User: The target is antibiotic biosynthesis monooxygenase from Dysgonomas: MDSGKVESTVVLKCKADKIEQFKIAVSQLVHETVKEPGCEIFKIFQNKAQPDEFILWEIFKDEASLDLHMKSEYTQECFSLGLFEVVSATHHTEVI

The starting nanobody, numbered sequentially along its chain, is: DVQLVESGGGLVQPGGSLRLSCAASGFTFSDYRMSWFRQAPGKEREFIGAISGSGSKTYYADSEKGRFTISRDNSKNTLYLQMNSLRPEDTAVYYCAAPPRDYSDGGPNSLYWGQGTLVTVSS

Structure prediction before any mutation:
């Protein structure tokens, strides 16, 4: 069922020598993001086999909610440190 | 189109000062946190510091405390880096950077970058 939500999976590649700094930054990012009225899911996972790779799964109520998230101070802070690359970002819908 | 253009680099003697500028266009400058980085020969780009969109909050890498000051003038869409007490190890290309507007924006490290301005600290 199409709910009008924006659901994405984002693969992030962190600089190998910055993994602990990255984890600190994303902990703050998650802490603030889950408070957003438009945020339904925001979870970041570390690949056990490739510790410098992280997977973000997010669901926002609508595109406007995602835009507010991207403009937030804490999201901009996380990006501005230059710790990682976005390897891919896939918008998807639930099959079942 | 986001554009960032650094200027103010040059040759300076040890102990000297320079003020770098970054002219920004293509986005609402005051909405965005801005950062300075540098890249010394043979090294990766190094974070120097950042300033909030309003200019009210600054953050500096631990290694750069005390000699560098970041400021911005939102009426001129310009970011500044004041560098004092310069040393030969400050020789680098200096870059300003802006965060992306969505996940597919930006260049290396998912940031928008300027072309850089060279600072050479030498006798």
């Amino acid at each position: 069922m199409d709910s009008g939500k924006v659901e994405s999976t984002v693969v992030l590649k962190c600089k190998a020598d910055k993994i602990e700094q990255f984890k600190i930054a994303v902990s703050q990012l998650v802490h603030e993001t889950v408070k957003e009225p438009g945020c339904e899911i925001f979870k970041i996972f570390q690949n056990k086999a490739q510790p410098d790779e992280f997977i973000l799964w997010e669901i926002f109520k609508d595109e406007a909610s995602l835009d507010l998230h991207m403009k937030s101070e804490y999201t901009q802070e996380c990006f501005s440190l230059g710790l990682f690359e976005v390897v891919s970002a896939t918008h998807h819908t639930e099959v079942i | 189109d986001v554009q960032l253009v650094e200027s103010g680099g040059g040759l300076v003697q040890p102990g000297g000062s320079l003020r770098l500028s970054c002219a920004a266009s293509g986005f609402t400058f005051s909405d965005y946190r801005m950062s300075w980085f540098r890249q010394a020969p043979g090294k990766e780009r190094e974070f120097i510091g950042a300033i909030s969109g309003s200019g009210s909050k600054t953050y500096y890498a631990d290694s750069e405390k005390g000699r560098f000051t970041i400021s911005r003038d939102n009426s001129k869409n310009t970011l500044y880096l004041q560098m004092n007490s310069l040393r030969p190890e400050d020789t680098a290309v200096y870059y300003c950077a802006a965060p992306p507007r969505d996940y597919s924006d930006g260049g290396p490290n998912s940031l928008y970058w300027g072309q850089g301005t060279l600072v050479t600290v030498s006798s």

All structures and binding outcomes here are predictions, with no measurements behind them.

How does the candidate with binder mutations Y32S+N109P fare?

Model: It is predicted to strengthen binding and becomes the template for further mutations. Binder N109 contacts target G82 and makes a backbone hydrogen bond to E85, whereas P109 lies against the hydrophobic F79 and V86. Binder P108 gains target contacts too, though S110 loses its own and S32 keeps little of Y32's contact with target Q76. Proline may suit this nonpolar patch, but neither mutation is tested alone.

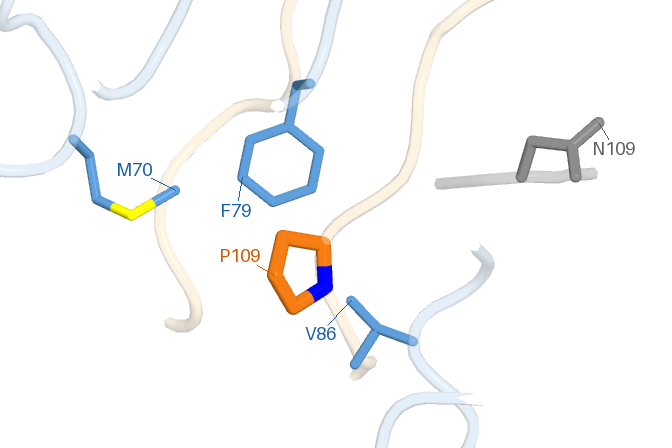
N109P beside target M70, F79 and V86, with the old binder laid onto the new pose (old side chain gray, new orange, target residues blue). Dashes in these pictures mark polar contacts in a single prediction; only those that persist from model to model count as bonds in the text.

User: What about S35H+R101L?

Model: This candidate scores far below the template. Binder S35 and R101 only graze target S80 and M70, respectively, and the mutant cannot be placed reliably on the target. Those light contacts do not explain so large a drop.

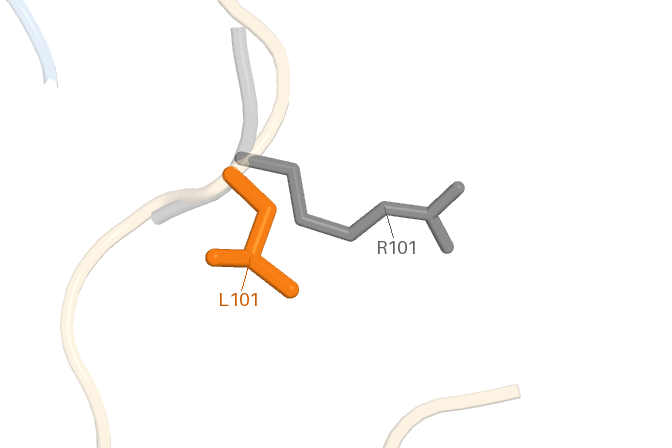
R101L, with the variant laid onto the earlier design's pose.

User: What does G107N+P108L do?

Model: It scores above the template and replaces it. Binder P108 touches target V86 and S88, while L108 covers the strand from V86 through A89. Position 107 makes no lasting contact either way. Leucine's longer hydrophobic side chain plausibly helps, although an effect of N107 on the CDR3 loop cannot be excluded.

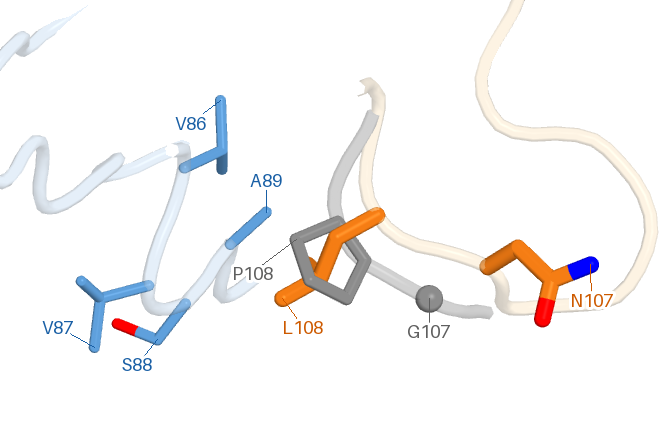
G107N+P108L beside target V86, V87, S88 and A89.

User: And P100I?

Model: It is predicted to weaken binding greatly. Binder P100, in CDR3, rests against target M70 and F79, and with isoleucine no dependable pose emerges. Since both residues are nonpolar, proline's compact ring or its restraint on the backbone may be what matters.

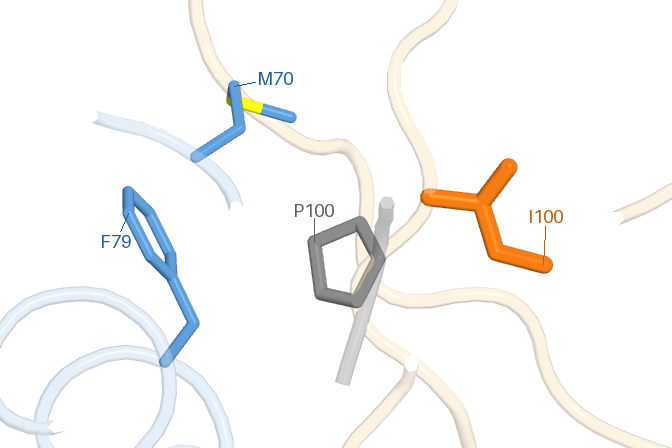
P100I beside target M70 and F79.

User: How does P99S compare?

Model: It scores far below the template. Binder P99 sits against target Q76, and the serine variant's placement is uncertain. A more flexible residue may leave CDR3 less able to hold its shape.

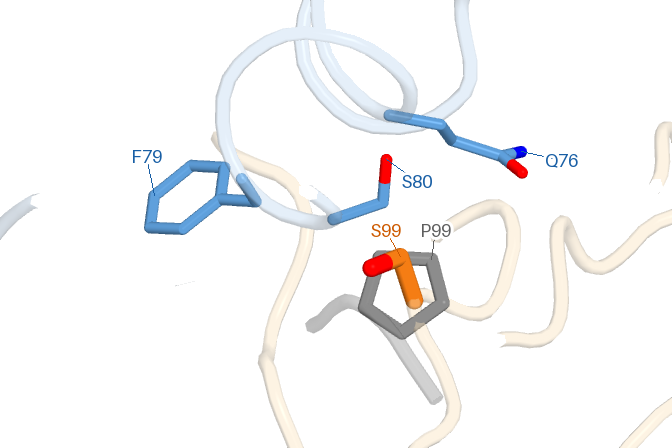
P99S laid onto the earlier design's pose, beside target Q76, F79 and S80.

User: What happens with P109L+S110M?

Model: The pair is predicted to weaken binding sharply. Binder P109 lies on target F79 and V86, while S110 has no persistent partner. The mutant yields no trustworthy pose. Losing the proline could disturb the loop's fit, but the larger residue at 110 could also be responsible.

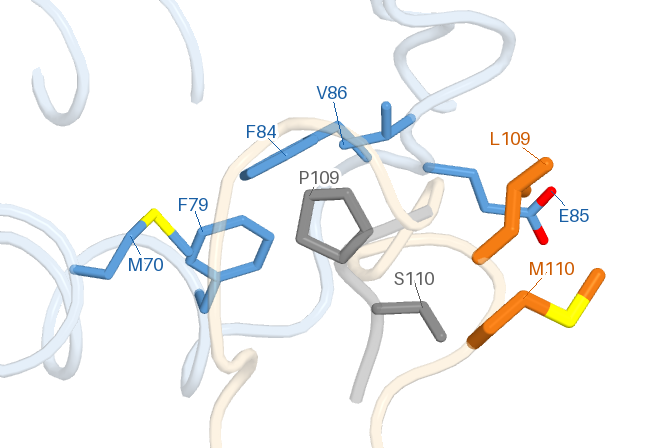
P109L+S110M laid onto the earlier design's pose, near target M70, F79, F84, E85 and V86.

User: How about D102W+L108N?

Model: This candidate scores below the template. Binder W102 replaces a negative charge near target D67 with packing against E63 and D67. Binder N108 hydrogen-bonds to the backbone of target V87 and A89, but keeps leucine's packing only at V86 and S88. The new bonds may not repay the cost of pulling a polar group out of water, though the tryptophan's share is unknown.

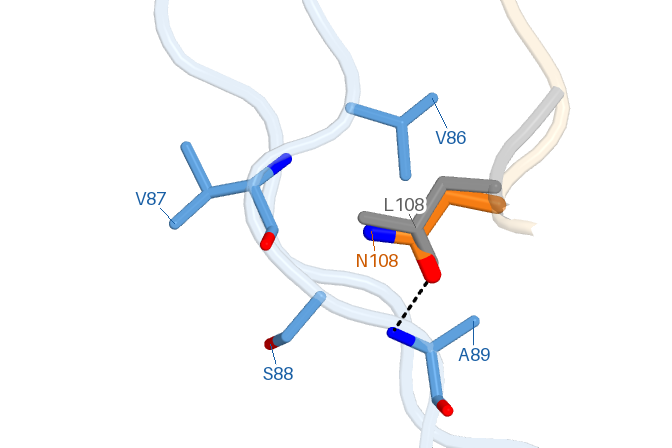
L108N beside target V86, V87, S88 and A89.

User: And L108Y by itself?

Model: It is predicted to weaken binding. Binder Y108 still touches target V86 and A89 but loses V87 and S88. This suggests that leucine's branched shape fits the strand better than a larger, flat ring.

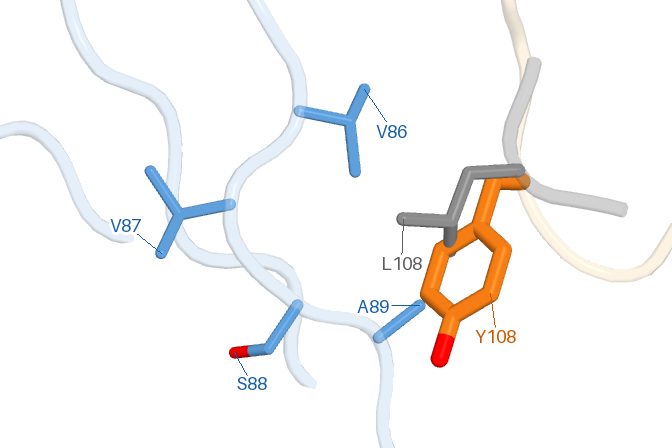
L108Y beside target V86, V87, S88 and A89.

User: What comes of D31E+D102E?

Model: It scores about level with the template, which stays in place. Binder position 31 keeps its backbone hydrogen bond to target Q76, and E102 still puts a negative charge near target D67. Lengthening these acidic side chains changes little of their chemistry.

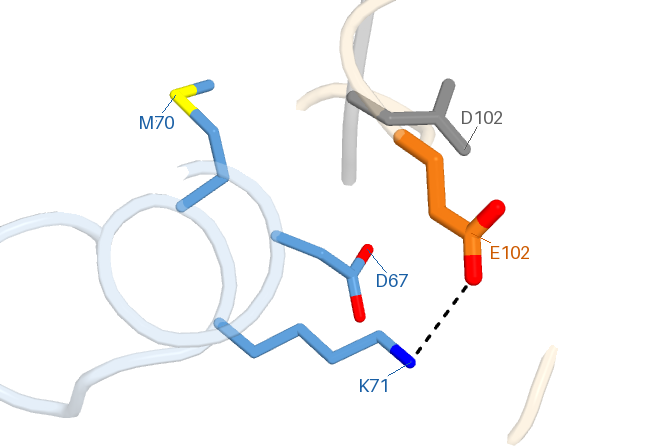
D102E beside target D67, M70 and K71.

User: What does Y103I do?

Model: Predicted binding is about unchanged, so the template keeps Y103. That tyrosine hydrogen-bonds to target E58 and touches L66, while isoleucine lies against L66 and M70. The like-charge pairing of binder D102 with target D67 also disappears. Either the hydrogen bond contributes little, or these changes offset its loss.

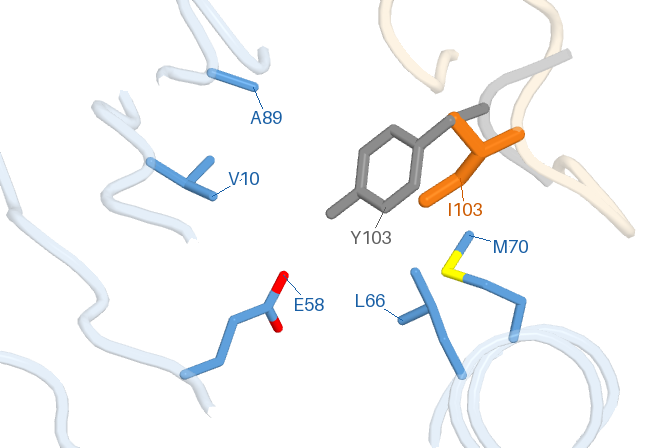
Y103I beside target V10, E58, L66, M70 and A89.

User: How does R33Y fare?

Model: It is predicted to strengthen binding, and this candidate becomes the template. In CDR1, binder Y33 keeps arginine's packing against target Q76, E77 and S80 and its backbone hydrogen bond to Q76. It gives up a hydrogen bond to S80 but reaches E73. Elsewhere, binder Y59 gains packing and a hydrogen bond with target E77, while binder F37 loses target L81. The broad ring may cover this helix better, even though arginine's charge would seem suited to its glutamates.

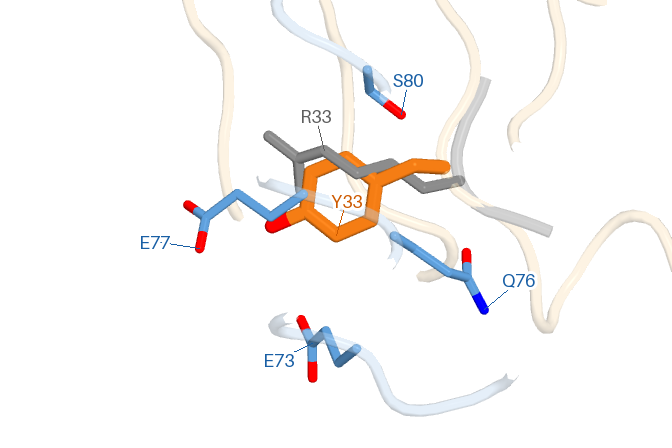
R33Y beside target E73, Q76, E77 and S80.

User: What about S52N+P100L?

Model: It scores far below the new template. Binder position 52 only brushes target E73 either way, but L100 loses proline's hold on target M70 and F79. Binder Y103 also leaves target L66 and M70, and binder Y59 leaves L81. Gains that include a salt bridge from binder R101 to target E63 do not compensate. Given P100I, the lost proline is the likelier cause.

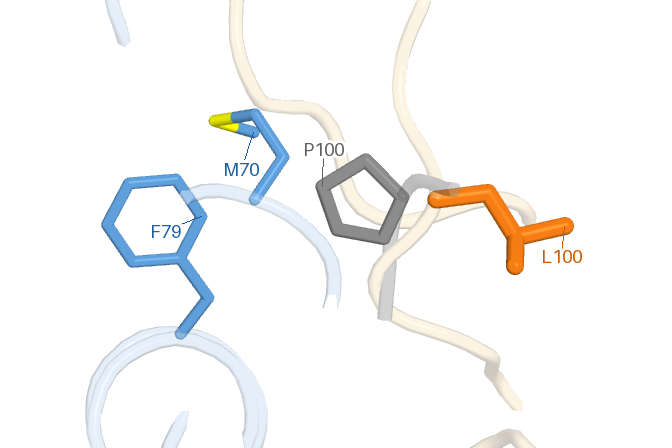
P100L beside target M70 and F79.

User: And Y33H+P100M?

Model: This pair is predicted to weaken binding. Binder H33 retains tyrosine's contacts, whereas M100 hardly reaches target M70 and F79. Binder P99 and R101 gain contacts, but D31, Y103 and P109 lose theirs with target Q76, M70 and V86, respectively. The drop is smaller than with isoleucine or leucine at 100, perhaps because methionine is more adaptable, though histidine's effect cannot be separated out.

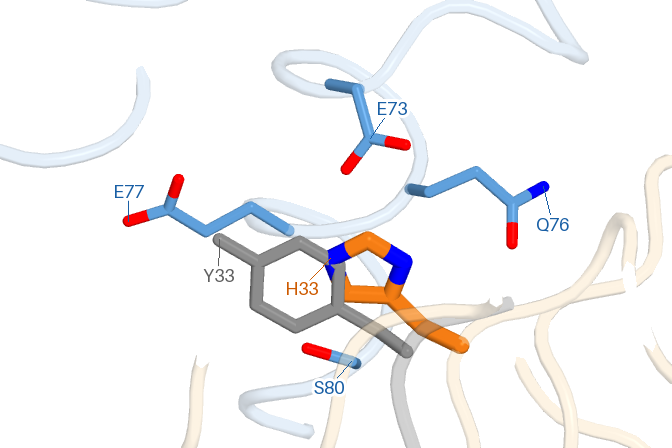
Y33H beside target E73, Q76, E77 and S80.

User: How does Y103D+L108K compare?

Model: It scores below the template. Binder Y103 now spans target L66, M70, A89 and H91, of which D103 keeps only L66. Binder K108 touches target V86 and hydrogen-bonds to its backbone, but leaves the rest of the strand. Charged side chains probably suit this largely nonpolar surface poorly, and either mutation could account for the loss.

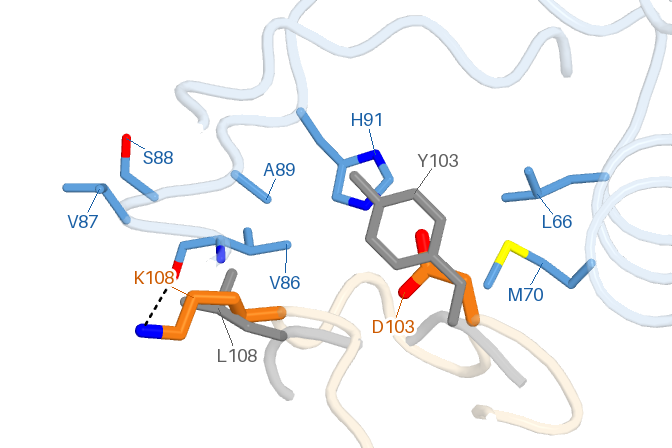
Y103D+L108K beside target L66, M70, V86 through A89, and H91.

User: What happens with S32Q+D102G?

Model: It scores about the same as the template and is not carried forward. Binder Q32 turns a glancing contact with target Q76 into a hydrogen bond, and G102 drops a faint contact with target D67. Meanwhile, binder P100 and Y103 lose target M70, and binder Y59 loses L81. The gains and losses may cancel.

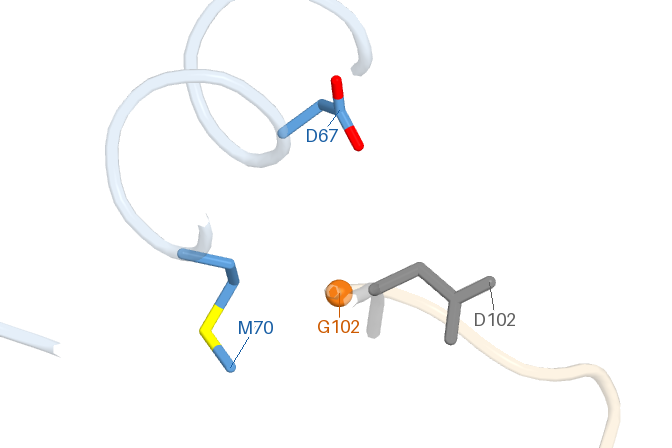
D102G beside target D67 and M70.

User: What about P99M+Y103H?

Model: It is predicted to weaken binding substantially. Binder M99 keeps proline's contact with target Q76, adds a backbone hydrogen bond there, and reaches M70 and F79. However, binder H103 holds none of tyrosine's contacts steadily, and L111 comes away from target F79. As with P99S, removing the proline may reshape CDR3, although H103 could contribute too.

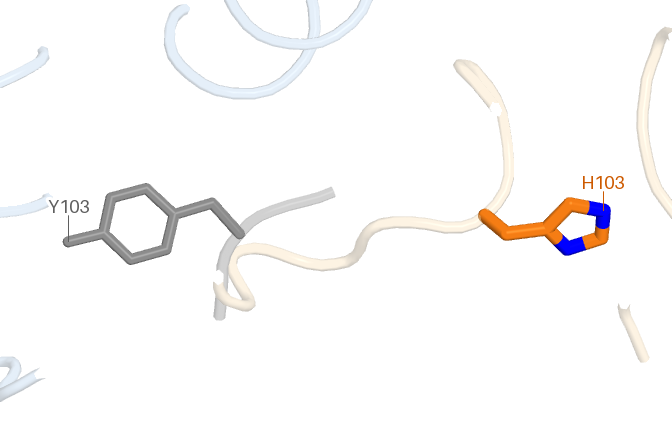
Y103H, with the old binder laid onto the new pose.

User: And D102Y?

Model: Predicted binding stays about the same, and the template is kept. Aspartate and tyrosine at binder position 102 both just skim target D67 and M70, which suggests a peripheral position.

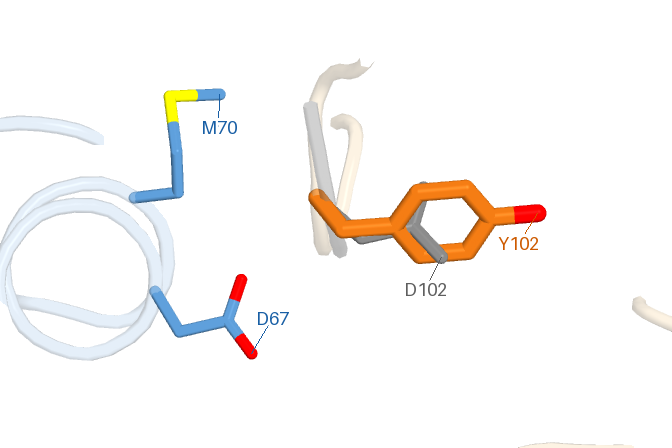
D102Y beside target D67 and M70.

User: Which candidate is best overall?

Model: The one carrying Y32S+R33Y+G107N+P108L+N109P scores far above the starting nanobody, and its interface is predicted with confidence.

Its sequence is: DVQLVESGGGLVQPGGSLRLSCAASGFTFSDSYMSWFRQAPGKEREFIGAISGSGSKTYYADSEKGRFTISRDNSKNTLYLQMNSLRPEDTAVYYCAAPPRDYSDGNLPSLYWGQGTLVTVSS

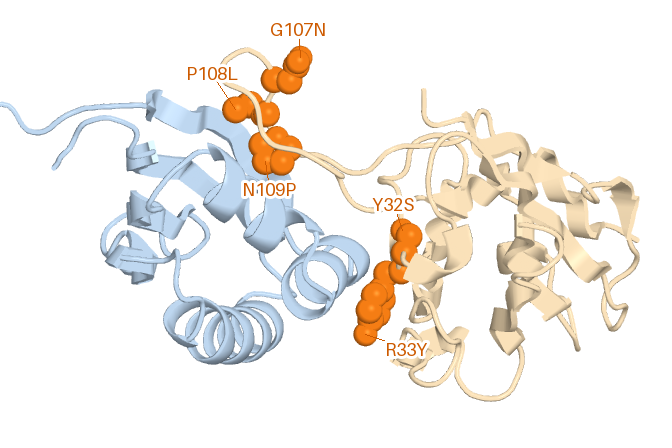
The whole final complex, with the target pale blue, the binder pale orange and side chains that differ from the start as orange spheres.

User: What does this target want from a binder?

Model: The predictions favor close packing on two surfaces. Along the target helix from E73 to L81, they prefer tyrosine to arginine at binder position 33. That ring is supported by backbone hydrogen bonds from binder positions 31 and 33 to target Q76, and by binder Y59 against target E77 and L81. Along the target strand from V86 to A89, they favor leucine at binder position 108, with P109 bridging target F79 and V86.

They also favor keeping binder P99 and P100, probably for loop shape as well as contact, and a side chain capable of hydrophobic packing at 103, where tyrosine and isoleucine score alike. Binder positions 31, 32 and 102 appear more tolerant.

The changes to avoid are replacing the binder prolines at 99 and 100 or putting tyrosine at 108. On the less direct evidence of paired mutations, so are replacing P109, placing aspartate or histidine at 103 or asparagine or lysine at 108, and combining S35H+R101L. In these models, an added hydrogen bond or salt bridge does not lift a candidate above the template when the CDR3 packing is lost.